Researcher: A methionine on a helix near the N-terminus marks this site on a pentapeptide repeat-containing protein from Burkholderiales. The binder is a nanobody, numbered sequentially along its chain.

Target sequence: MSSQLIILAHDMWRKGAGGAPAGLVGQADSFAYAGLDLDLAQFAGSAFAGTSFAATSFKQAGWSACQFTGCNFTQCDFSGISVTGCTFVNCSFSESQFNAARLSGSTFTGCTWTGLSFDGGSWSQVDVLDCRGHRVTASNLRGQQVNFTGSHFEELEFSNAVINS

Starting nanobody: QVQLQESGGGLVQPGGSLRLSCAASGRTFGTLYMSWFRQAPGKEREFVATAVTLFGFTFYADSVQGRFTVSRDNAKNTVYLQMNSLKPEDTAVYYCAIFRLGSLGRGPDYWGQGTQVTVSS

Predicted complex (target, then binder):
């Protein structure tokens, strides 16, 4: 079963168009997706190269041990997502929210963050390396072992954040 | 902006067959799924089958798997439901529905008016 079929089946399930809840395990993907409901979707041990998601919801989804290279995420809702052991290389995130997201053991390298919010998030062992940020906000963000080496942020607004205290 | 018109319903004996059609007109660009649902008297609408427009995939409810086949004629913007080995529990009003690409709404974006299928000896 292809990664496209698995992803679309999950969206269909969420929308009442049939389908089935999906877990991507050990898959490879490089397609463009828009307007999908991928809430609760589980991605494990999968590789995404040049994949894009636009206007797509990932509320309470779980991503573990996945690799994202050159991927684009635009106008996505990552509220409550769990991201564990994932790598993001040269990815772009724009106009998206990560409210209450839990990031652990994960690395962003050479990524662009534009118009993002991380309110109420929890980060543990997160590397943000050589990334560029613009209009990034967070309230009540908690982080331990967070590394921003080489990264540059403009219009950064964190309030009541406790990072590497 | 999209109108859906079902046809092909009728009365059939158990074990018989019917072929439903759903013609879509208007602004059909951006259609992601064309689906069939059904509603028996006093029950909620339930999913029957879906044709994925861009990738040619099909999906079926367990209760109709192996008996029903959904297909499309892209030139006519028409989806078909071939119903074989019909049973009395297949009796319902059958609705065509469209889900659009890029919409974040839940449920179909457009519904047809429905066509009655009655399976009775």
């Amino acid at each position: 079963m292809s990664s496209q079929l698995i992803i679309l089946a999950h969206d269909m399930w969420r929308k009442g168009a049939g389908g089935a809840p999906a877990g991507l395990v050990g898959q490879a993907d490089s397609f463009a997706y828009a307007g999908l409901d991928l809430d609760l979707a589980q991605f494990a041990g999968s590789a995404f190269a040049g994949t894009s998601f636009a206007a797509t919801s990932f509320k309470q989804a779980g991503w573990s041990a996945c690799q994202f290279t050159g991927c684009n995420f635009t106008q996505c809702d990552f509220s409550g997502i769990s991201v564990t052991g994932c790598t993001f290389v040269n990815c772009s995130f724009s106009e998206s929210q990560f409210n209450a997201a839990r990031l652990s053991g994960s690395t962003f390298t050479g990524c662009t963050w534009t118009g993002l919010s991380f309110d109420g998030g929890s980060w543990s062992q997160v590397d943000v390396l050589d990334c560029r940020g613009h209009r990034v906000t967070a309230s009540n963000l908690r982080g331990q072992q967070v590394n921003f080496t080489g990264s540059h942020f403009e219009e950064l607004e964190f309030s009541n954040a406790v990072i590497n205290s | 902006q999209v109108q859906l018109q079902e046809s092909g319903g009728g009365l059939v004996q158990p074990g018989g067959s019917l072929r439903l059609s759903c013609a879509a007109s208007g602004r059909t660009f951006g259609t992601l799924y064309m689906s069939w649902f059904r509603q028996a008297p006093g029950k909620e609408r339930e999913f029957v089958a879906t044709a994925v427009t861009l990738f040619g995939f099909t999906f079926y409810a367990d209760s109709v798997q192996g008996r029903f086949t959904v297909s499309r004629d892209n030139a006519k913007n028409t989806v078909y439901l071939q119903m074989n080995s019909l049973k009395p529990e297949d009796t319902a009003v059958y609705y065509c529905a469209i889900f659009r690409l890029g919409s974040l709404g839940r449920g179909p974006d457009y519904w047809g008016q429905g066509t009655q299928v009655t399976v009775s000896s």

How do they meet?

Modeller: That methionine, target Met12, lies against binder Tyr33, Thr50 and Phe59. Binder Phe55 and Phe57 cover the helix's start, while Phe47 and Phe99 reach the glycine-rich loop after it. All structures and outcomes here are computed, not measured.

Researcher: What comes of changing binder Thr50 to Asp in CDR2 and Leu101 to Ile in CDR3?

Modeller: The variant ranks about level, so the start remains the running best. Asp50 still touches target Met12 but lacks threonine's hydrogen bond to the Ala17 backbone. Position 101 grazes target Ala34 either way. Binder Arg106 no longer sits near the similarly charged target Arg14, which may offset the lost bond.

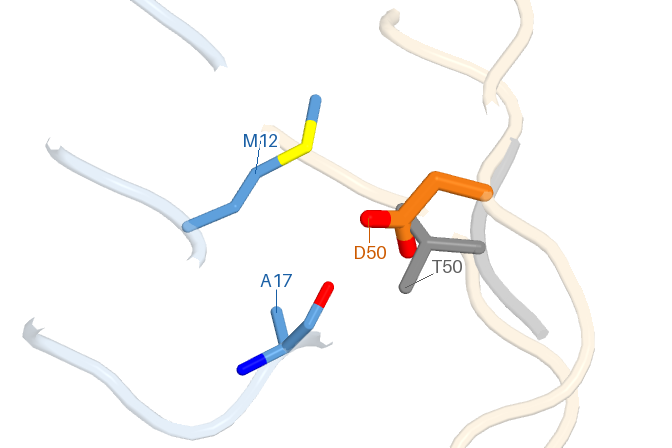
Binder Thr50 to Asp, with the old side chain gray, the new one orange, and target Met12 and Ala17 blue. Here and below, any dashes link polar atoms that lie close in one sampled model; the discussion ignores those that don't recur across predictions.

Researcher: And Tyr33 to Pro in CDR1, with Arg100 to Gly in CDR3?

Modeller: Predicted affinity is essentially unchanged, and neither is kept. Proline retains target Met12 but gives up Ala17 and the hydrogen bond to Asp11. Position 100 has no lasting contact either way. New CDR3 contacts may compensate: Leu104 meets target Ser57, and the Gly105 backbone bonds to target Asp37.

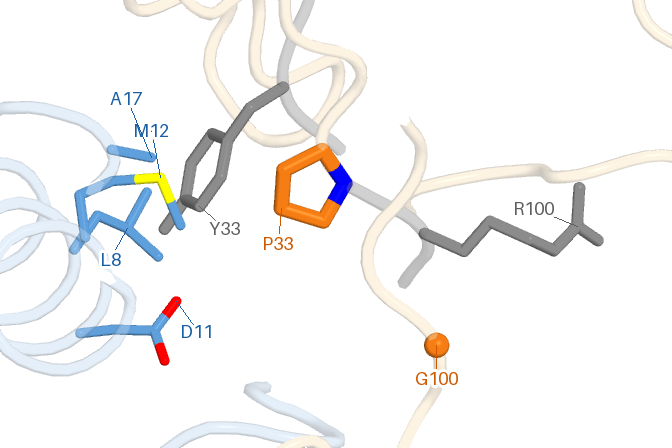
Tyr33 to Pro and Arg100 to Gly, with target Leu8, Asp11, Met12 and Ala17.

Researcher: What about Tyr33 to Leu, with Arg106 to Asn in CDR3?

Modeller: That pair is expected to hurt and is dropped. Asparagine removes the positive charge near target Arg14, but leucine cannot make tyrosine's hydrogen bond to target Asp11. The binder cannot be placed reliably, so its new contacts are unknown.

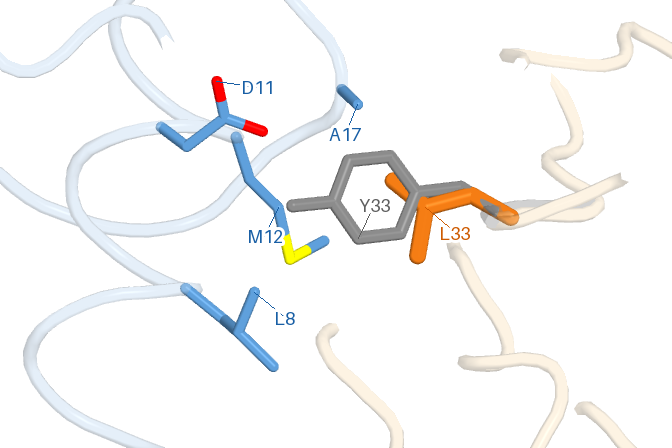
Tyr33 to Leu, overlaid on the earlier pose, with target Leu8, Asp11, Met12 and Ala17.

Researcher: How do Leu101 to Lys and Leu104 to Ile fare in CDR3?

Modeller: They rank higher and enter the running best. The leucines only brush target Ala34, Gly35 and Leu36, and their successors make no consistent contact. Binder Arg106 leaves target Arg14, but that also happens in variants that rank level, so the contacts do not explain the gain.

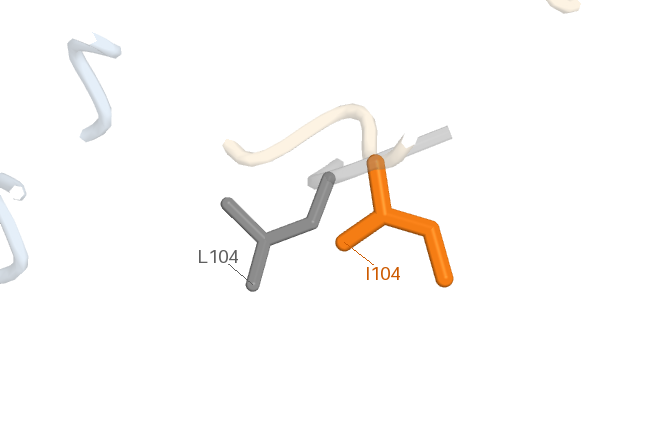
Leu104 to Ile, with the old binder overlaid on the new pose.

Researcher: What follows from Phe57 to Asp in CDR2 and Gly107 to His in CDR3?

Modeller: The computed effect is neutral, so neither stays. Asp57 keeps target Leu5 but loses Gln4 and Leu8, and His107 loses glycine's backbone hydrogen bond with target Lys15. The binder shifts, perhaps recovering those losses as Tyr33 meets target Leu8 and CDR3 bonds to the target backbone at Ala32 and Ala34.

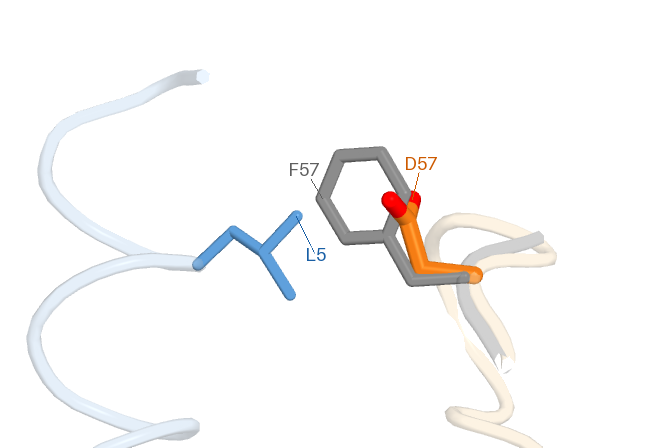
Phe57 to Asp beside target Leu5, with the old binder overlaid on the new pose.

Researcher: And Tyr33 to Phe, with Gly102 to Ala in CDR3?

Modeller: This variant is predicted to destabilize the complex severely and is discarded. In the running best, Tyr33 hydrogen-bonds to target Asp11 and the Leu8 backbone, while Gly102 skims target Gly35. Phenylalanine lacks the hydroxyl, and alanine may restrict the loop. With no trustworthy pose, either could be responsible.

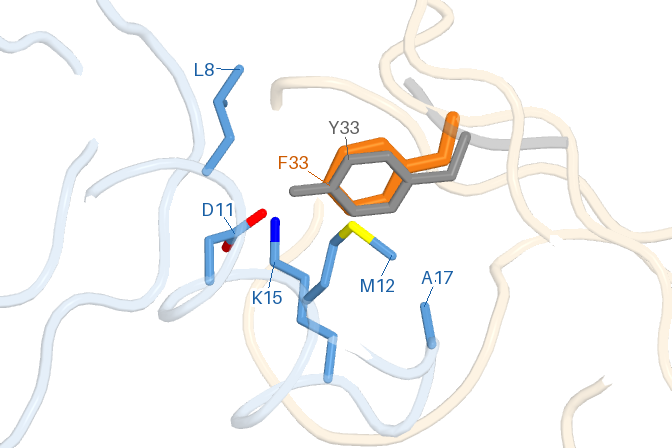
Tyr33 to Phe, with target Leu8, Asp11, Met12, Lys15 and Ala17.

Researcher: What does Phe59 to Trp do alone in CDR2?

Modeller: It is expected to enhance affinity and joins the running best. The ring keeps target Ala9, Met12 and Gly19, trading Leu5 for Gly18 and Ala20. Such small residues leave their backbone accessible, which probably suits the broad indole. The gain comes despite binder Phe57 losing target Gln4 and Leu8.

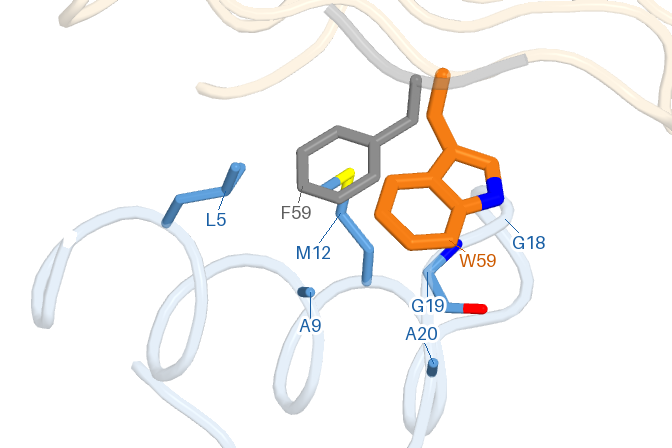
Phe59 to Trp, with target Leu5, Ala9, Met12 and Gly18 through Ala20.

Researcher: What about Phe29 to Ser in CDR1, with Trp59 to Phe?

Modeller: The variant ranks far lower, so the running best stands. Phe59 regains target Leu5 and surrenders Gly18 and Ala20, undoing a favorable replacement. Position 29 has no regular target partner before or after, but removing its ring may add to the cost by loosening CDR1.

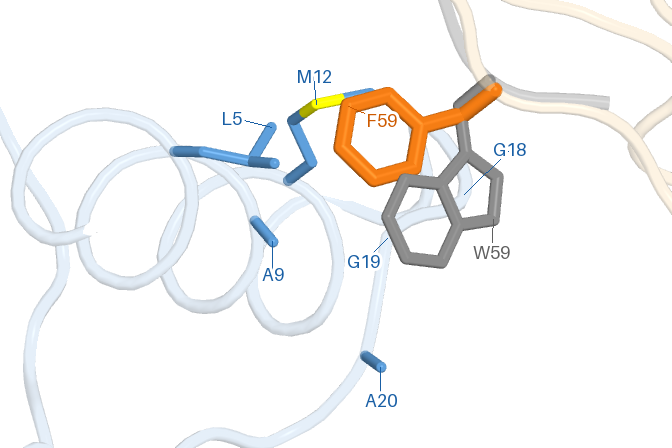
Trp59 to Phe, with target Leu5, Ala9, Met12 and Gly18 through Ala20.

Researcher: And Trp59 to Tyr, with Gly105 to Ser in CDR3?

Modeller: Together they are computed to be unfavorable and are left behind. Tyrosine adds a hydrogen bond to the target Gly19 backbone but loses Ala9 and Ala20. Position 105 just grazes target Lys15 in both. Ring coverage may matter more than the added bond, though serine could contribute.

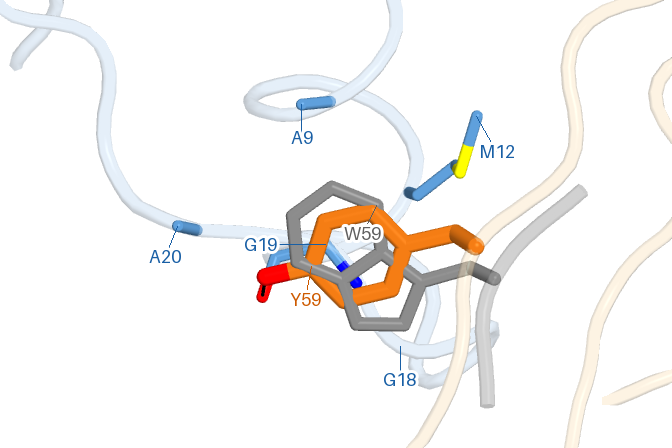
Trp59 to Tyr, with target Ala9, Met12 and Gly18 through Ala20.

Researcher: How does Tyr33 to Leu fare with Phe55 to Ser in CDR2?

Modeller: The pair is expected to reduce affinity sharply and is not kept. It removes Tyr33's hydrogen-bonding hydroxyl and the Phe55 ring that rests on target Gln4 and Leu8. No dependable pose emerges, plausibly because both grips on the helix weaken together.

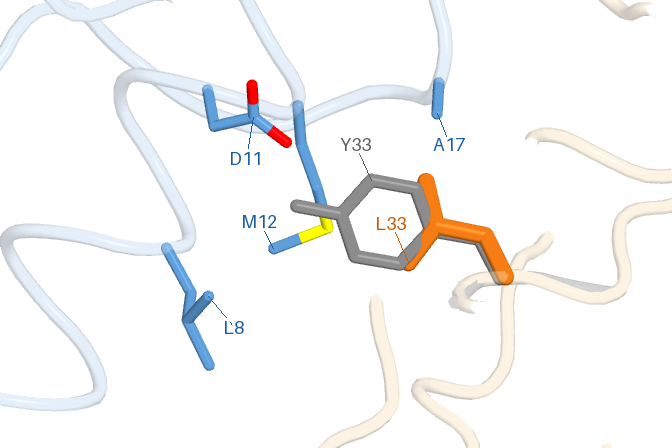
Tyr33 to Leu, overlaid on the earlier pose, with target Leu8, Asp11, Met12 and Ala17.

Researcher: What comes of Phe57 to Tyr and Ile104 to Arg?

Modeller: They are predicted to stabilize the complex, and both carry forward. Where Phe57 touches only target Leu5, Tyr57 lies against Gln4, Leu5 and Leu8 and hydrogen-bonds to Ser2 and Gln4. A ring with a polar tip seems suited to this mixed surface. Unlike Ile104, Arg104 lightly brushes the target around Asp37 and Thr56. Binder Val52 loses target Met12, and neither replacement's share is isolated.

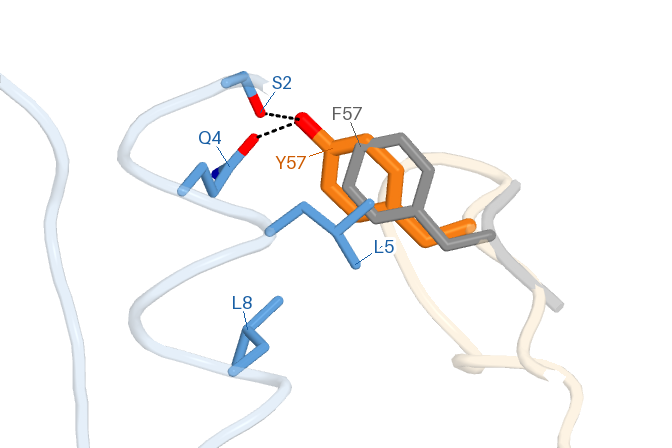
Phe57 to Tyr, with target Ser2, Gln4, Leu5 and Leu8.

Researcher: And Leu32 to Glu with Tyr33 to Arg, both in CDR1?

Modeller: This ranks far below the running best and is set aside. Leu32 sits at the edge of target Asp11, Lys15 and Leu36. Glutamate might repel that aspartate, and arginine might fit poorly against target Met12, but the variant's placement is too uncertain to tell.

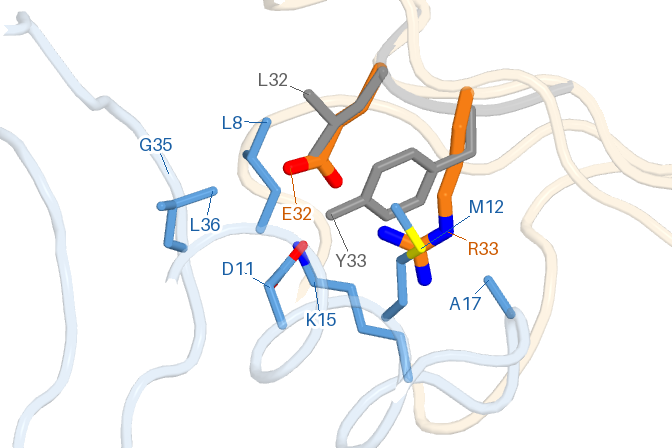
Leu32 to Glu and Tyr33 to Arg, overlaid on the earlier pose, with target residues including Asp11, Met12, Lys15 and Leu36.

Researcher: What does Arg100 to Gly do by itself?

Modeller: The ranking hardly moves, so arginine stays. A glancing contact with target Lys15 becomes a hydrogen bond from glycine's backbone, and binder Ser103 settles against the same lysine. Added contacts do not guarantee a predicted gain.

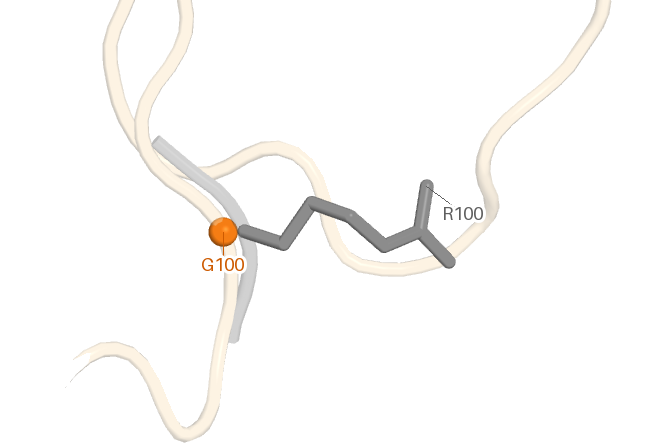
Arg100 to Gly in the binder.

Researcher: What about Tyr33 to Gln and Arg106 to Tyr?

Modeller: They are computed to be strongly unfavorable, and neither is adopted. Glutamine can hydrogen-bond but has no ring to lay against target Met12 and Ala17. Arg106, which by now bonds to the target Trp13 backbone, goes too. Either loss could matter, and the new pose is unresolved.

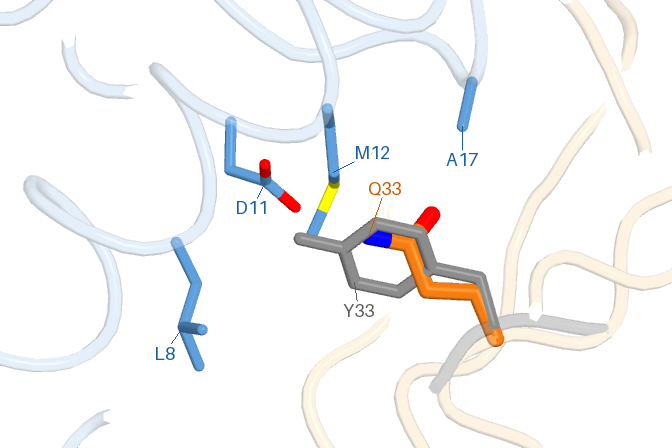
Tyr33 to Gln, overlaid on the earlier pose, with target Leu8, Asp11, Met12 and Ala17.

Researcher: And Tyr33 to Gln with Ser103 to Asn in CDR3?

Modeller: This is also expected to hurt badly and is dropped. Again no reliable pose appears. Ser103 only skims target Lys15, so suspicion falls on losing Tyr33's bonds and packing, although glutamine is never assessed alone.

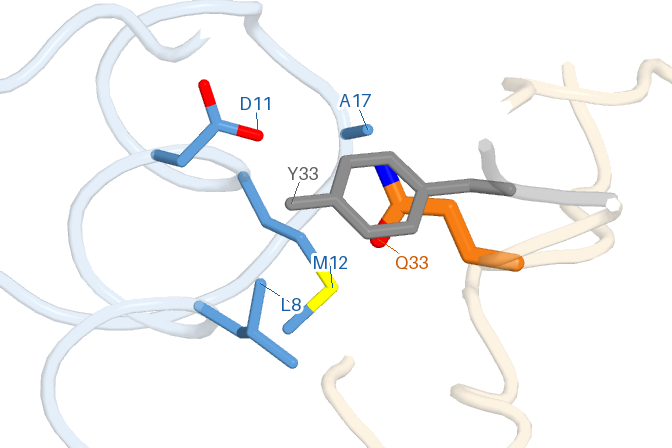
Tyr33 to Gln, with target Leu8, Asp11, Met12 and Ala17.

Researcher: How does Thr53 to Val in CDR2 fare with Arg100 to Gly?

Modeller: The variant ranks higher and becomes the running best. The Gly100 backbone again bonds to target Lys15, which arginine only grazes, and binder Lys101 now rests on target Ala34 and Gly35. Since glycine alone is neutral, Val53 appears to matter, by itself or in combination. Neither residue at 53 holds a target contact, so the effect may be indirect.

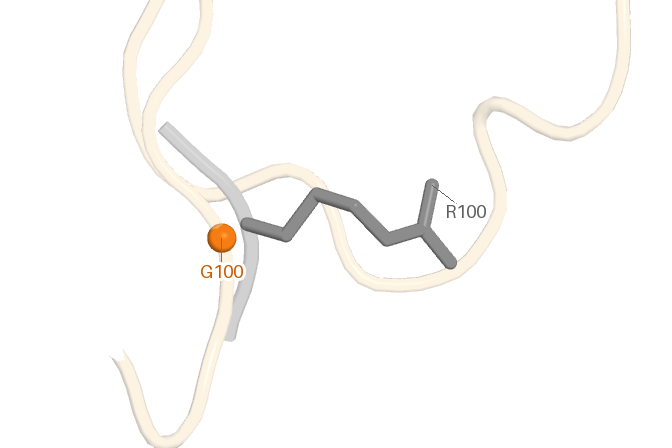
Arg100 to Gly in the binder.

Researcher: Which design is best overall, and what does this target want?

Modeller: That variant is best, ranking far above the start with a confidently predicted interface. It carries Val53, Tyr57, Trp59, Gly100, Lys101 and Arg104.

Final nanobody: QVQLQESGGGLVQPGGSLRLSCAASGRTFGTLYMSWFRQAPGKEREFVATAVVLFGYTWYADSVQGRFTVSRDNAKNTVYLQMNSLKPEDTAVYYCAIFGKGSRGRGPDYWGQGTQVTVSS

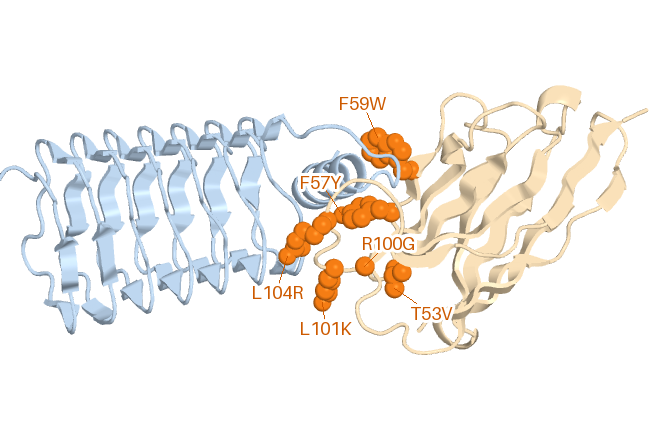
The whole final complex, with the target pale blue, the binder pale orange, and side chains that differ from the start as orange spheres.

Modeller: The predictions favor an aromatic face across the target's helix and adjoining loop. At binder position 59 they prefer tryptophan, whose broad ring covers target Gly18 through Ala20. At 57 they favor tyrosine, at least alongside Arg104, offering both packing and hydrogen bonds at the helix's start. Tyr33 does similar work at target Asp11 and Met12.

Binder Phe55 adds packing on the helix, while Phe47, Phe99 and a hydrogen bond from Thr50 hold the loop around target Ala17, though Phe47 and Phe99 are never varied. In CDR3, the favored design uses glycines at 100, 102 and 107 for backbone bonds to target Lys15 and Gly35, with Lys101 and Ser103 packing alongside.

The predictions argue against shrinking Trp59 and, less directly, against serine in place of Phe29 or Phe55. Above all, they discourage replacing Tyr33. Variants with leucine, phenylalanine, arginine or glutamine there all rank lower, always with a second replacement, and only the proline variant, which gains CDR3 contacts, holds level.